The target is the archaeal large ribosomal subunit protein eL20: MSEIKIFRIIGNYMKNHKKYLFRKEVRALKEENALEKVLSQITSIGIFRRQISIQEIKEITLDEAQNYLIKELSE

The starting antibody Fv, with its heavy chain (HC) and light chain (LC) each numbered sequentially, is: VH: EVQLQQSGAELVKPGASVKLSCTASGFTSTDRIIHWVKQRPEQGLEWIGRIETGSGKTRYDPKFQGKATITADTSSNSAYLQVSSLTSEDTAVYYCARQLGTTNILNYWGQGTSVTVSS VL: DIQMTQTTSSLSASLGDRVTISCRASQDISTSLNWYQQKPDGTVKLLIYYARILQSGVPSRFSGSGSGTDYSLTISNLEQEDVATYFCQQGYSSVVTFGGGTKLEIK

Here is the predicted structure of the unmutated complex.
Amino acid sequence: MSEIKIFRIIGNYMKNHKKYLFRKEVRALKEENALEKVLSQITSIGIFRRQISIQEIKEITLDEAQNYLIKELSE
Amino acid sequence: EVQLQQSGAELVKPGASVKLSCTASGFTSTDRIIHWVKQRPEQGLEWIGRIETGSGKTRYDPKFQGKATITADTSSNSAYLQVSSLTSEDTAVYYCARQLGTTNILNYWGQGTSVTVSS
Amino acid sequence: DIQMTQTTSSLSASLGDRVTISCRASQDISTSLNWYQQKPDGTVKLLIYYARILQSGVPSRFSGSGSGTDYSLTISNLEQEDVATYFCQQGYSSVVTFGGGTKLEIK
């Protein structure tokens, strides 16, 4: 359990009757931690957890990562 | 909207086989993990197994090994459960459910298919 | 196999009550514990995953807690729509198992 992994989390949240899609890539030791990071990022902008729908969680490789900061920090 | 639509109720004879379907809509990913769960009348939920629809890789509860066969067809976005050598113990509602992520979290469920095995 | 035990098979409570449903695993499952609601019509929905994370669309009066082998689901301010059977399920093992269920009724 010492290896840092990269997770891609895809979903949406509702705000002012509009649906906002998100795709977040985060570093974490395991999936539960990645979920908590993404949920916390979204709730920090005033969105309640019940408004957040998680559609997909996938462990990805460095080559699959599209977020520049994630690629930079993971090297 | 994510939805799992299951095939209709079945009335079948002992010794026969039945094949149930579960069709997904509203998903954007081609890779899915679909689980099958059995519930006998007035009883709890019993896991049968799962399939990774992209690879066809399966896993079963050992007590269903040889009894149940799970398959998938990516072109129709469907998973199937075949139950063979039917007996009265196979009378149940059968659910399909979609896995979220890499652990066995079942975040969307089909409506269930009732199978009645009658002599 | 990891056995999941819900010792209370049936629970009766009043509207507005706070109820707690317990679930015990035969071994440590590291918070890989999910809760499901099955309505009388057979409809099944995920409520809580990873012991405490609320599924989208689930009212905040539902909460989960626990670690190791002991877990619980709490429903605050009980409403008529909460009449259902509640199942815990471990996701830790490659062979999934469910608790026996706790049927909740309004008296």

All structures and binding outcomes here are computed predictions, not laboratory measurements.

## Step 1: HC T102K

HC Thr102, in CDR-H3, hydrogen-bonds to target Glu31 through both backbone and side chain. The prediction is that T102K weakens binding, so the starting design remains the template. The variant has no reliable pose. Although lysine complements glutamate in charge, it may be too long for this site.

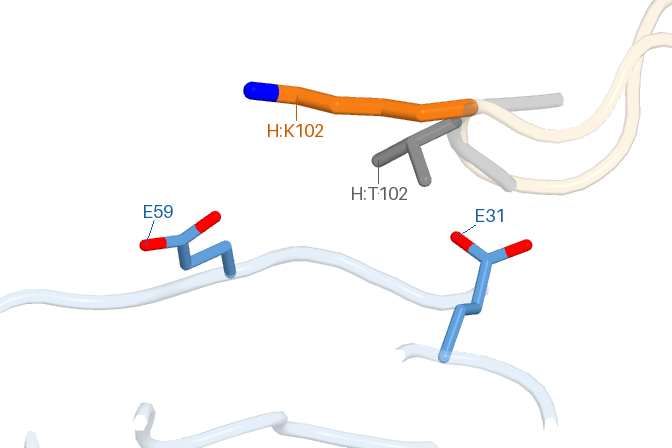
HC T102K is shown near target Glu31 and Glu59, with the old side chain gray, the new one orange and target residues blue. Here and below, any dashes link polar atoms that lie close in one sampled model; the text counts only contacts that most of the models share.

## Step 2: HC R32P/Q99G

Neither HC Arg32 (CDR-H1) nor HC Gln99 (CDR-H3) contacts the target consistently. Against the template, the variant loses heavily on predicted affinity and is dropped. It cannot be placed confidently. Proline restricts a backbone and glycine loosens it, so either could disturb loop shape.

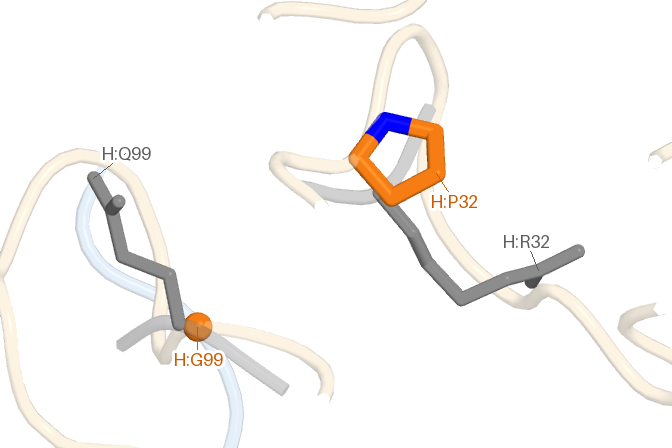
HC R32P/Q99G is shown with no target residue close enough to draw.

## Step 3: HC T28I/S29N

In CDR-H1, HC Thr28 grazes target Gln55, and HC Ser29 grazes target Glu56. For this variant, predicted affinity improves, and both changes enter the template. HC Ile28 packs against target Gln55, while HC Asn29 packs against and hydrogen-bonds to target Glu56. The larger side chains probably reach the target strand better, though their contributions are not separated.

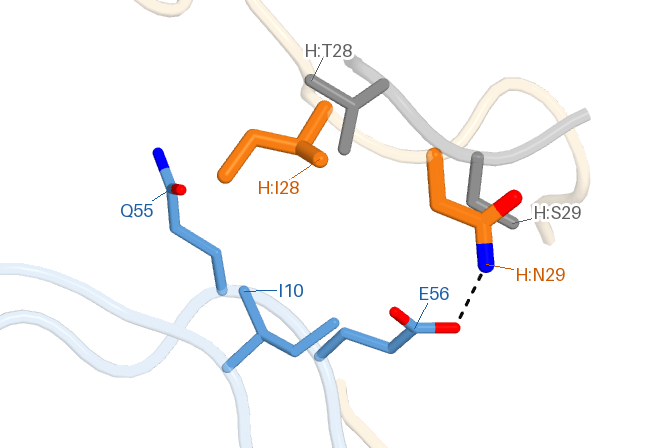
HC T28I/S29N is shown with target Ile10, Gln55 and Glu56.

## Step 4: HC T103I/LC Y49V

HC Thr103 (CDR-H3) lightly contacts target Glu31, and framework LC Tyr49 rests against target Leu35. The pair is predicted to weaken binding and is not kept. HC Ile103 stays peripheral and LC Val49 only skims target Leu35, while HC Tyr108 gains packing against target Gln55. Either reduced packing at the leucine or a bulkier nonpolar group beside the glutamate could be responsible.

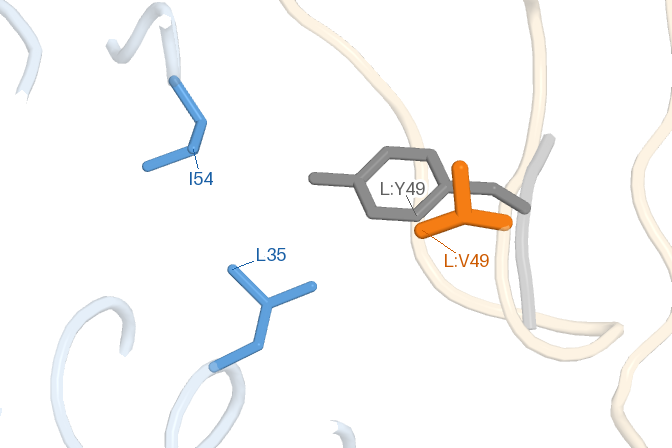
LC Y49V is shown with target Leu35 and Ile54.

## Step 5: HC T102K

This change recurs on the updated template, where HC Thr102 still hydrogen-bonds to target Glu31. The variant loses by a wide margin on computed affinity and is discarded. Again no dependable pose emerges, consistent with a site that suits a short polar residue better than a long cation.

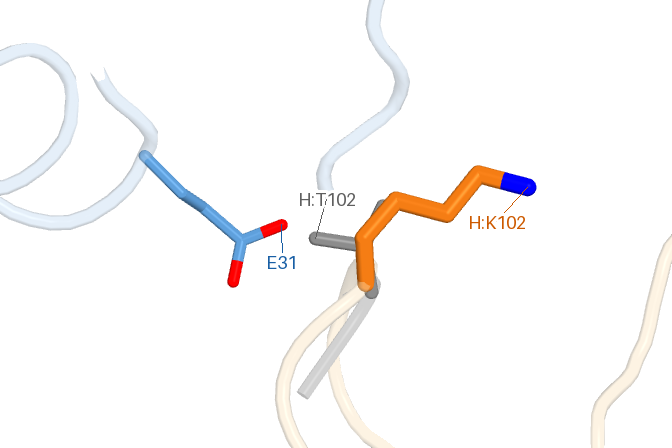
HC T102K is shown with target Glu31.

## Step 6: HC N107Q

HC Asn107, in CDR-H3, just reaches target Ile54. For the N107Q variant, modelled affinity improves, and it becomes the template. HC Gln107 hydrogen-bonds to the backbone of target Ile54. The extra methylene probably brings the amide within bonding distance of the strand.

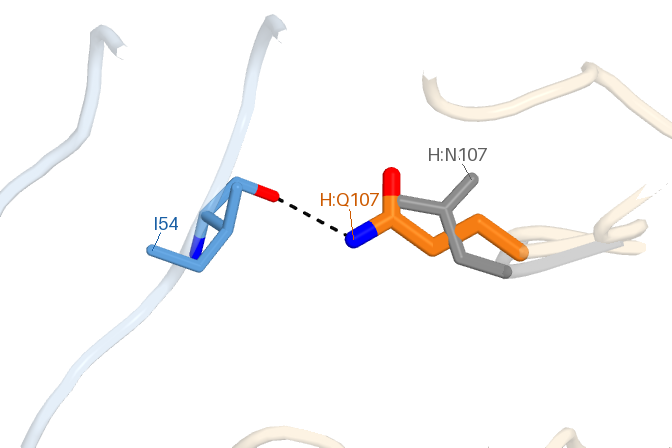
HC N107Q is shown with target Ile54.

## Step 7: HC G101T/Q107L

In CDR-H3, HC Gly101 brushes target Glu31 and Ile57, and HC Gln107 bonds to the target Ile54 backbone. The changes are expected to weaken binding greatly, and the template stands. No trustworthy pose results. Leucine cannot make the side-chain hydrogen bond, and threonine may crowd the loop, so either could contribute.

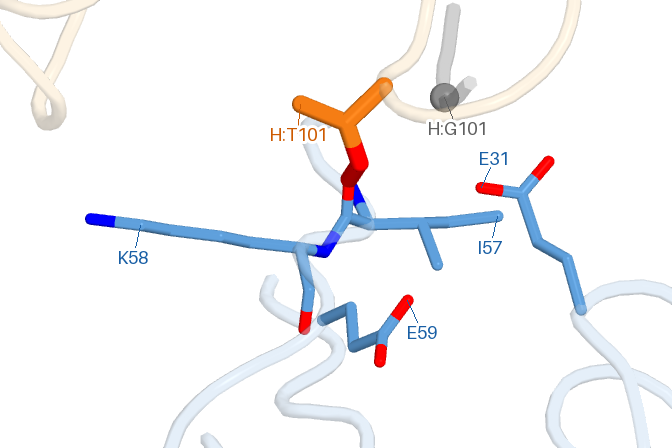
HC G101T is shown with target Glu31, Ile57, Lys58 and Glu59.

## Step 8: HC R32L/LC S56G

HC Arg32 has no stable target contact, while LC Ser56 (CDR-L2) packs against target Ser53. Against the template, the variant wins on predicted affinity, and both changes carry forward. HC Leu32 also lacks stable contact, and LC Gly56 lightly touches target Arg49, Arg50, Ile52 and Ser53. These contacts do not clearly explain the gain. Glycine may let its loop settle against the target, or leucine may act indirectly.

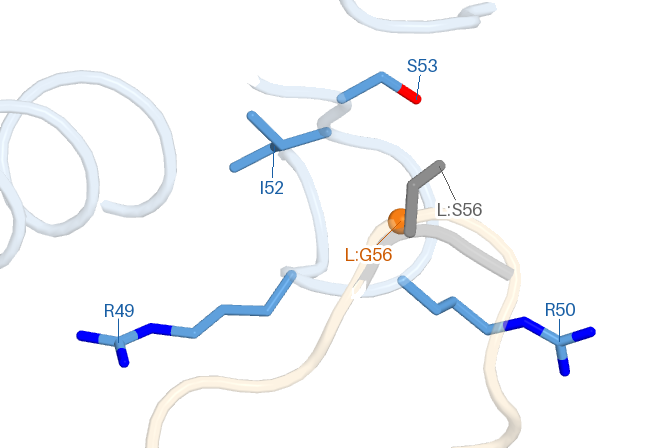
LC S56G is shown with target Arg49, Arg50, Ile52 and Ser53.

## Step 9: HC T30N/LC S94G

Neither HC Thr30 (CDR-H1) nor LC Ser94 (CDR-L3) steadily engages the target. For this variant, predicted affinity holds about steady, and the template is retained. The new residues make no lasting contact either. Elsewhere, LC Arg52 loses a salt bridge to target Glu36, suggesting that this particular bridge is dispensable.

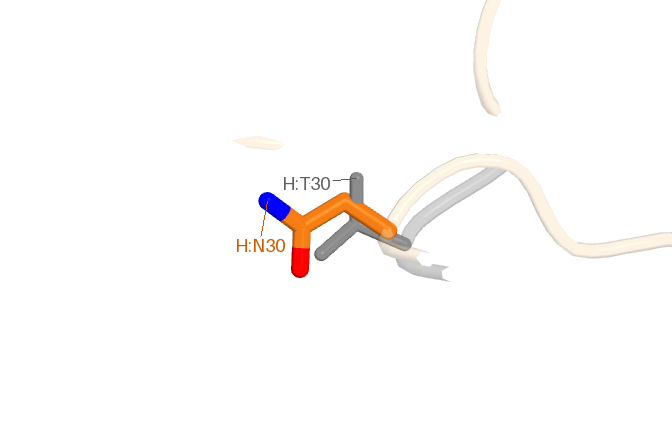
HC T30N is shown with no target residue within drawing range.

## Step 10: LC S94G

LC Ser94, which lacks a consistent target partner, now changes alone. S94G is predicted to leave binding essentially unchanged and is not adopted. Glycine gains no contact, so this position probably contributes little to the interface.

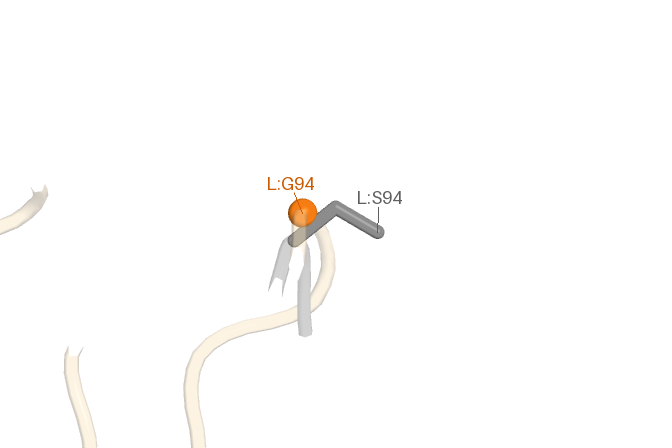
LC S94G is shown with no target residue near enough to include.

## Step 11: HC T103G

HC Thr103 makes only glancing contact with target Glu31. Against the template, the T103G variant roughly ties on computed affinity and is set aside. Glycine keeps the same marginal contact, which suggests that the threonine side chain adds little.

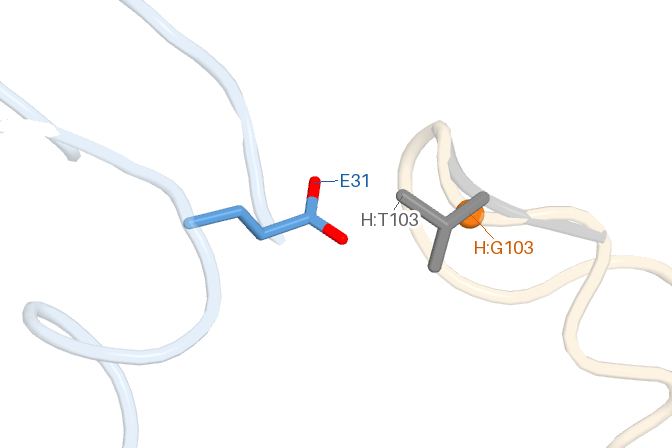
HC T103G is shown with target Glu31.

## Step 12: HC T102V/LC T31I

HC Thr102 hydrogen-bonds to target Glu31, and LC Thr31 (CDR-L1) to target Glu32. For this variant, predicted affinity declines sharply, and neither change is kept. HC Val102 preserves the backbone bond, but both side-chain hydrogen bonds give way to packing. LC Arg52 also loses its salt bridge to target Glu32. These helical glutamates appear to need polar partners, although the loss cannot be assigned to either change alone.

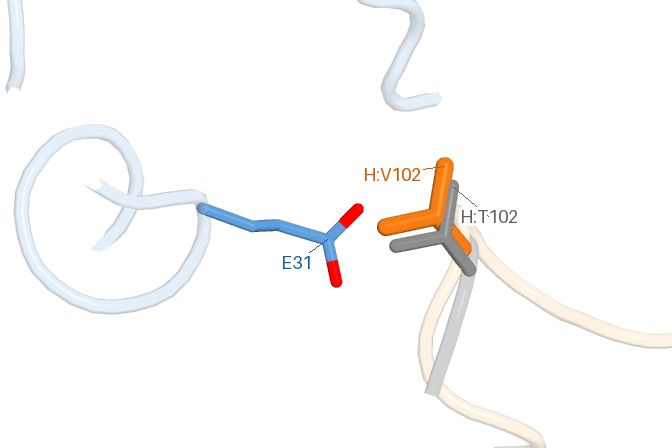
HC T102V is shown with target Glu31.

## Step 13: LC R52Y/G56D

In CDR-L2, LC Arg52 forms salt bridges with target Glu32 and Glu36, while LC Gly56 skims target Arg49, Arg50, Ile52 and Ser53. The pair is expected to weaken binding substantially and is dropped. LC Tyr52 hydrogen-bonds to target Glu32 and packs against both glutamates, and LC Asp56 lies against target Ser53. Lost charge pairing is a plausible cause, but replacing the flexible glycine may also matter.

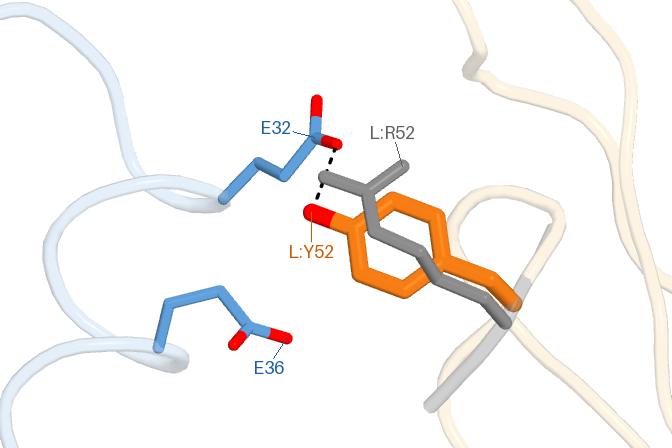
LC R52Y is shown with target Glu32 and Glu36.

## Step 14: HC Q107L

HC Gln107, which hydrogen-bonds to the target Ile54 backbone, now changes alone. The variant loses heavily on modelled affinity, so the template stays. HC Leu107 only grazes target Ile54 and Gln55, and HC Ile28 loses its packing against target Gln55. Target Glu56 gains packing from HC Asn29 and a salt bridge from HC Arg98, evidently without compensating. Together with step 6, this suggests that the position needs both glutamine's amide and its reach.

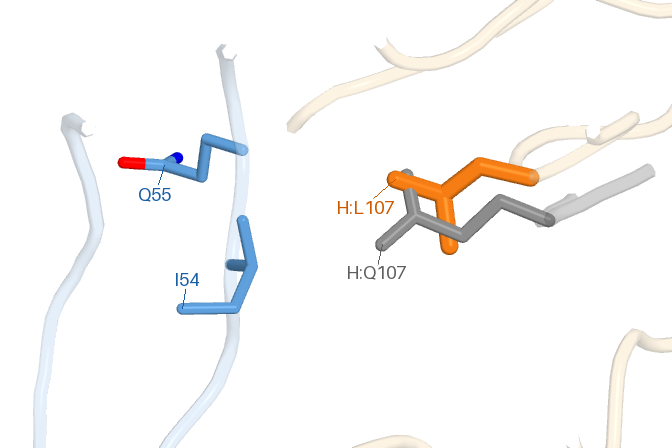
HC Q107L is shown with target Ile54 and Gln55.

## Step 15: LC R52P

LC Arg52 pairs with target Glu32 and Glu36. For the R52P variant, predicted affinity declines, and the change is rejected. Proline makes no sustained target contact. As with tyrosine in step 13, the missing positive charge is a likely factor, though proline may also alter the loop.

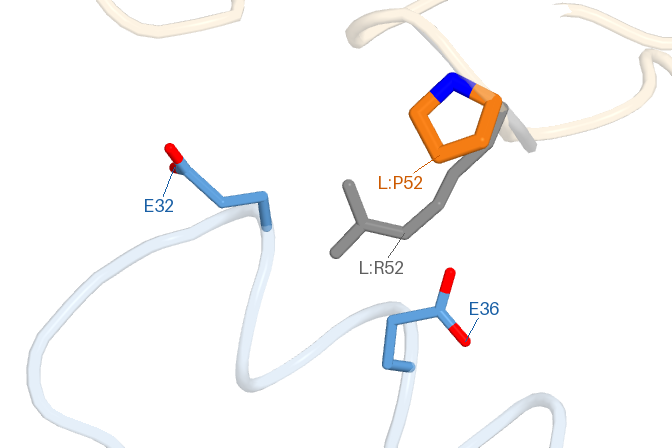
LC R52P is shown with target Glu32 and Glu36.

## Step 16: LC Y49V

In this template, framework LC Tyr49 only brushes target Leu35 and Ile54. Y49V is predicted to leave binding about the same and is not adopted. LC Val49 still grazes target Leu35, while LC Tyr50 loses its packing there. This hints that HC T103I drives the decline in step 4, but LC Tyr49 packs more closely in that earlier template, so the inference is uncertain.

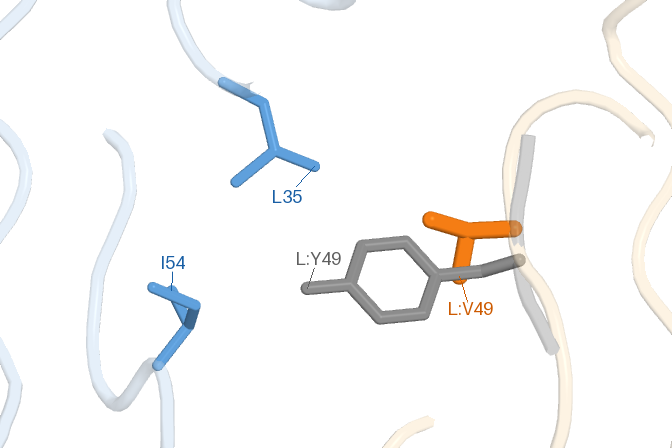
LC Y49V is shown with target Leu35 and Ile54.

## Final design and target preferences

The best design carries HC T28I/S29N/R32L/N107Q and LC S56G: VH: EVQLQQSGAELVKPGASVKLSCTASGFINTDLIIHWVKQRPEQGLEWIGRIETGSGKTRYDPKFQGKATITADTSSNSAYLQVSSLTSEDTAVYYCARQLGTTNILQYWGQGTSVTVSS VL: DIQMTQTTSSLSASLGDRVTISCRASQDISTSLNWYQQKPDGTVKLLIYYARILQGGVPSRFSGSGSGTDYSLTISNLEQEDVATYFCQQGYSSVVTFGGGTKLEIK

Its predicted binding is far better than that of the starting design, and its interface is modelled with moderate confidence.

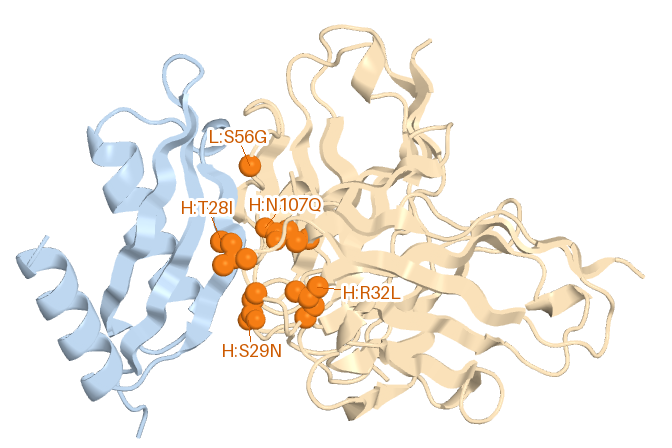
The final complex is shown with the target pale blue, the binder pale orange and side chains that differ from the start as orange spheres.

At the target's acidic helix, the predictions favor hydrogen-bond donors and a well-placed positive charge. HC Thr102 and LC Tyr50 bond to target Glu31, LC Thr31 bonds to target Glu32, and LC Arg52 pairs with target Glu32 and, apparently less critically, Glu36. LC Tyr50 and Ile53 provide nonpolar packing for target Leu35.

Along the target strand, they favor side chains long enough to reach its backbone, with HC Gln107 bonding to target Ile54 and HC Arg98 to target Gln55. HC Leu100 and Ile28 add hydrophobic packing, and HC Asn29 offers an amide to target Glu56. LC Gly57 makes a backbone bond to target Arg50, while glycine at LC 56 is supported only in combination with HC Leu32.

The predictions disfavor lysine at HC 102, leucine at HC 107 and loss of LC Arg52. They also disfavor making HC 102 and LC 31 nonpolar together, or combining proline at HC 32 with glycine at HC 99. Glycine at HC 103 or LC 94 is tolerated but brings no predicted gain.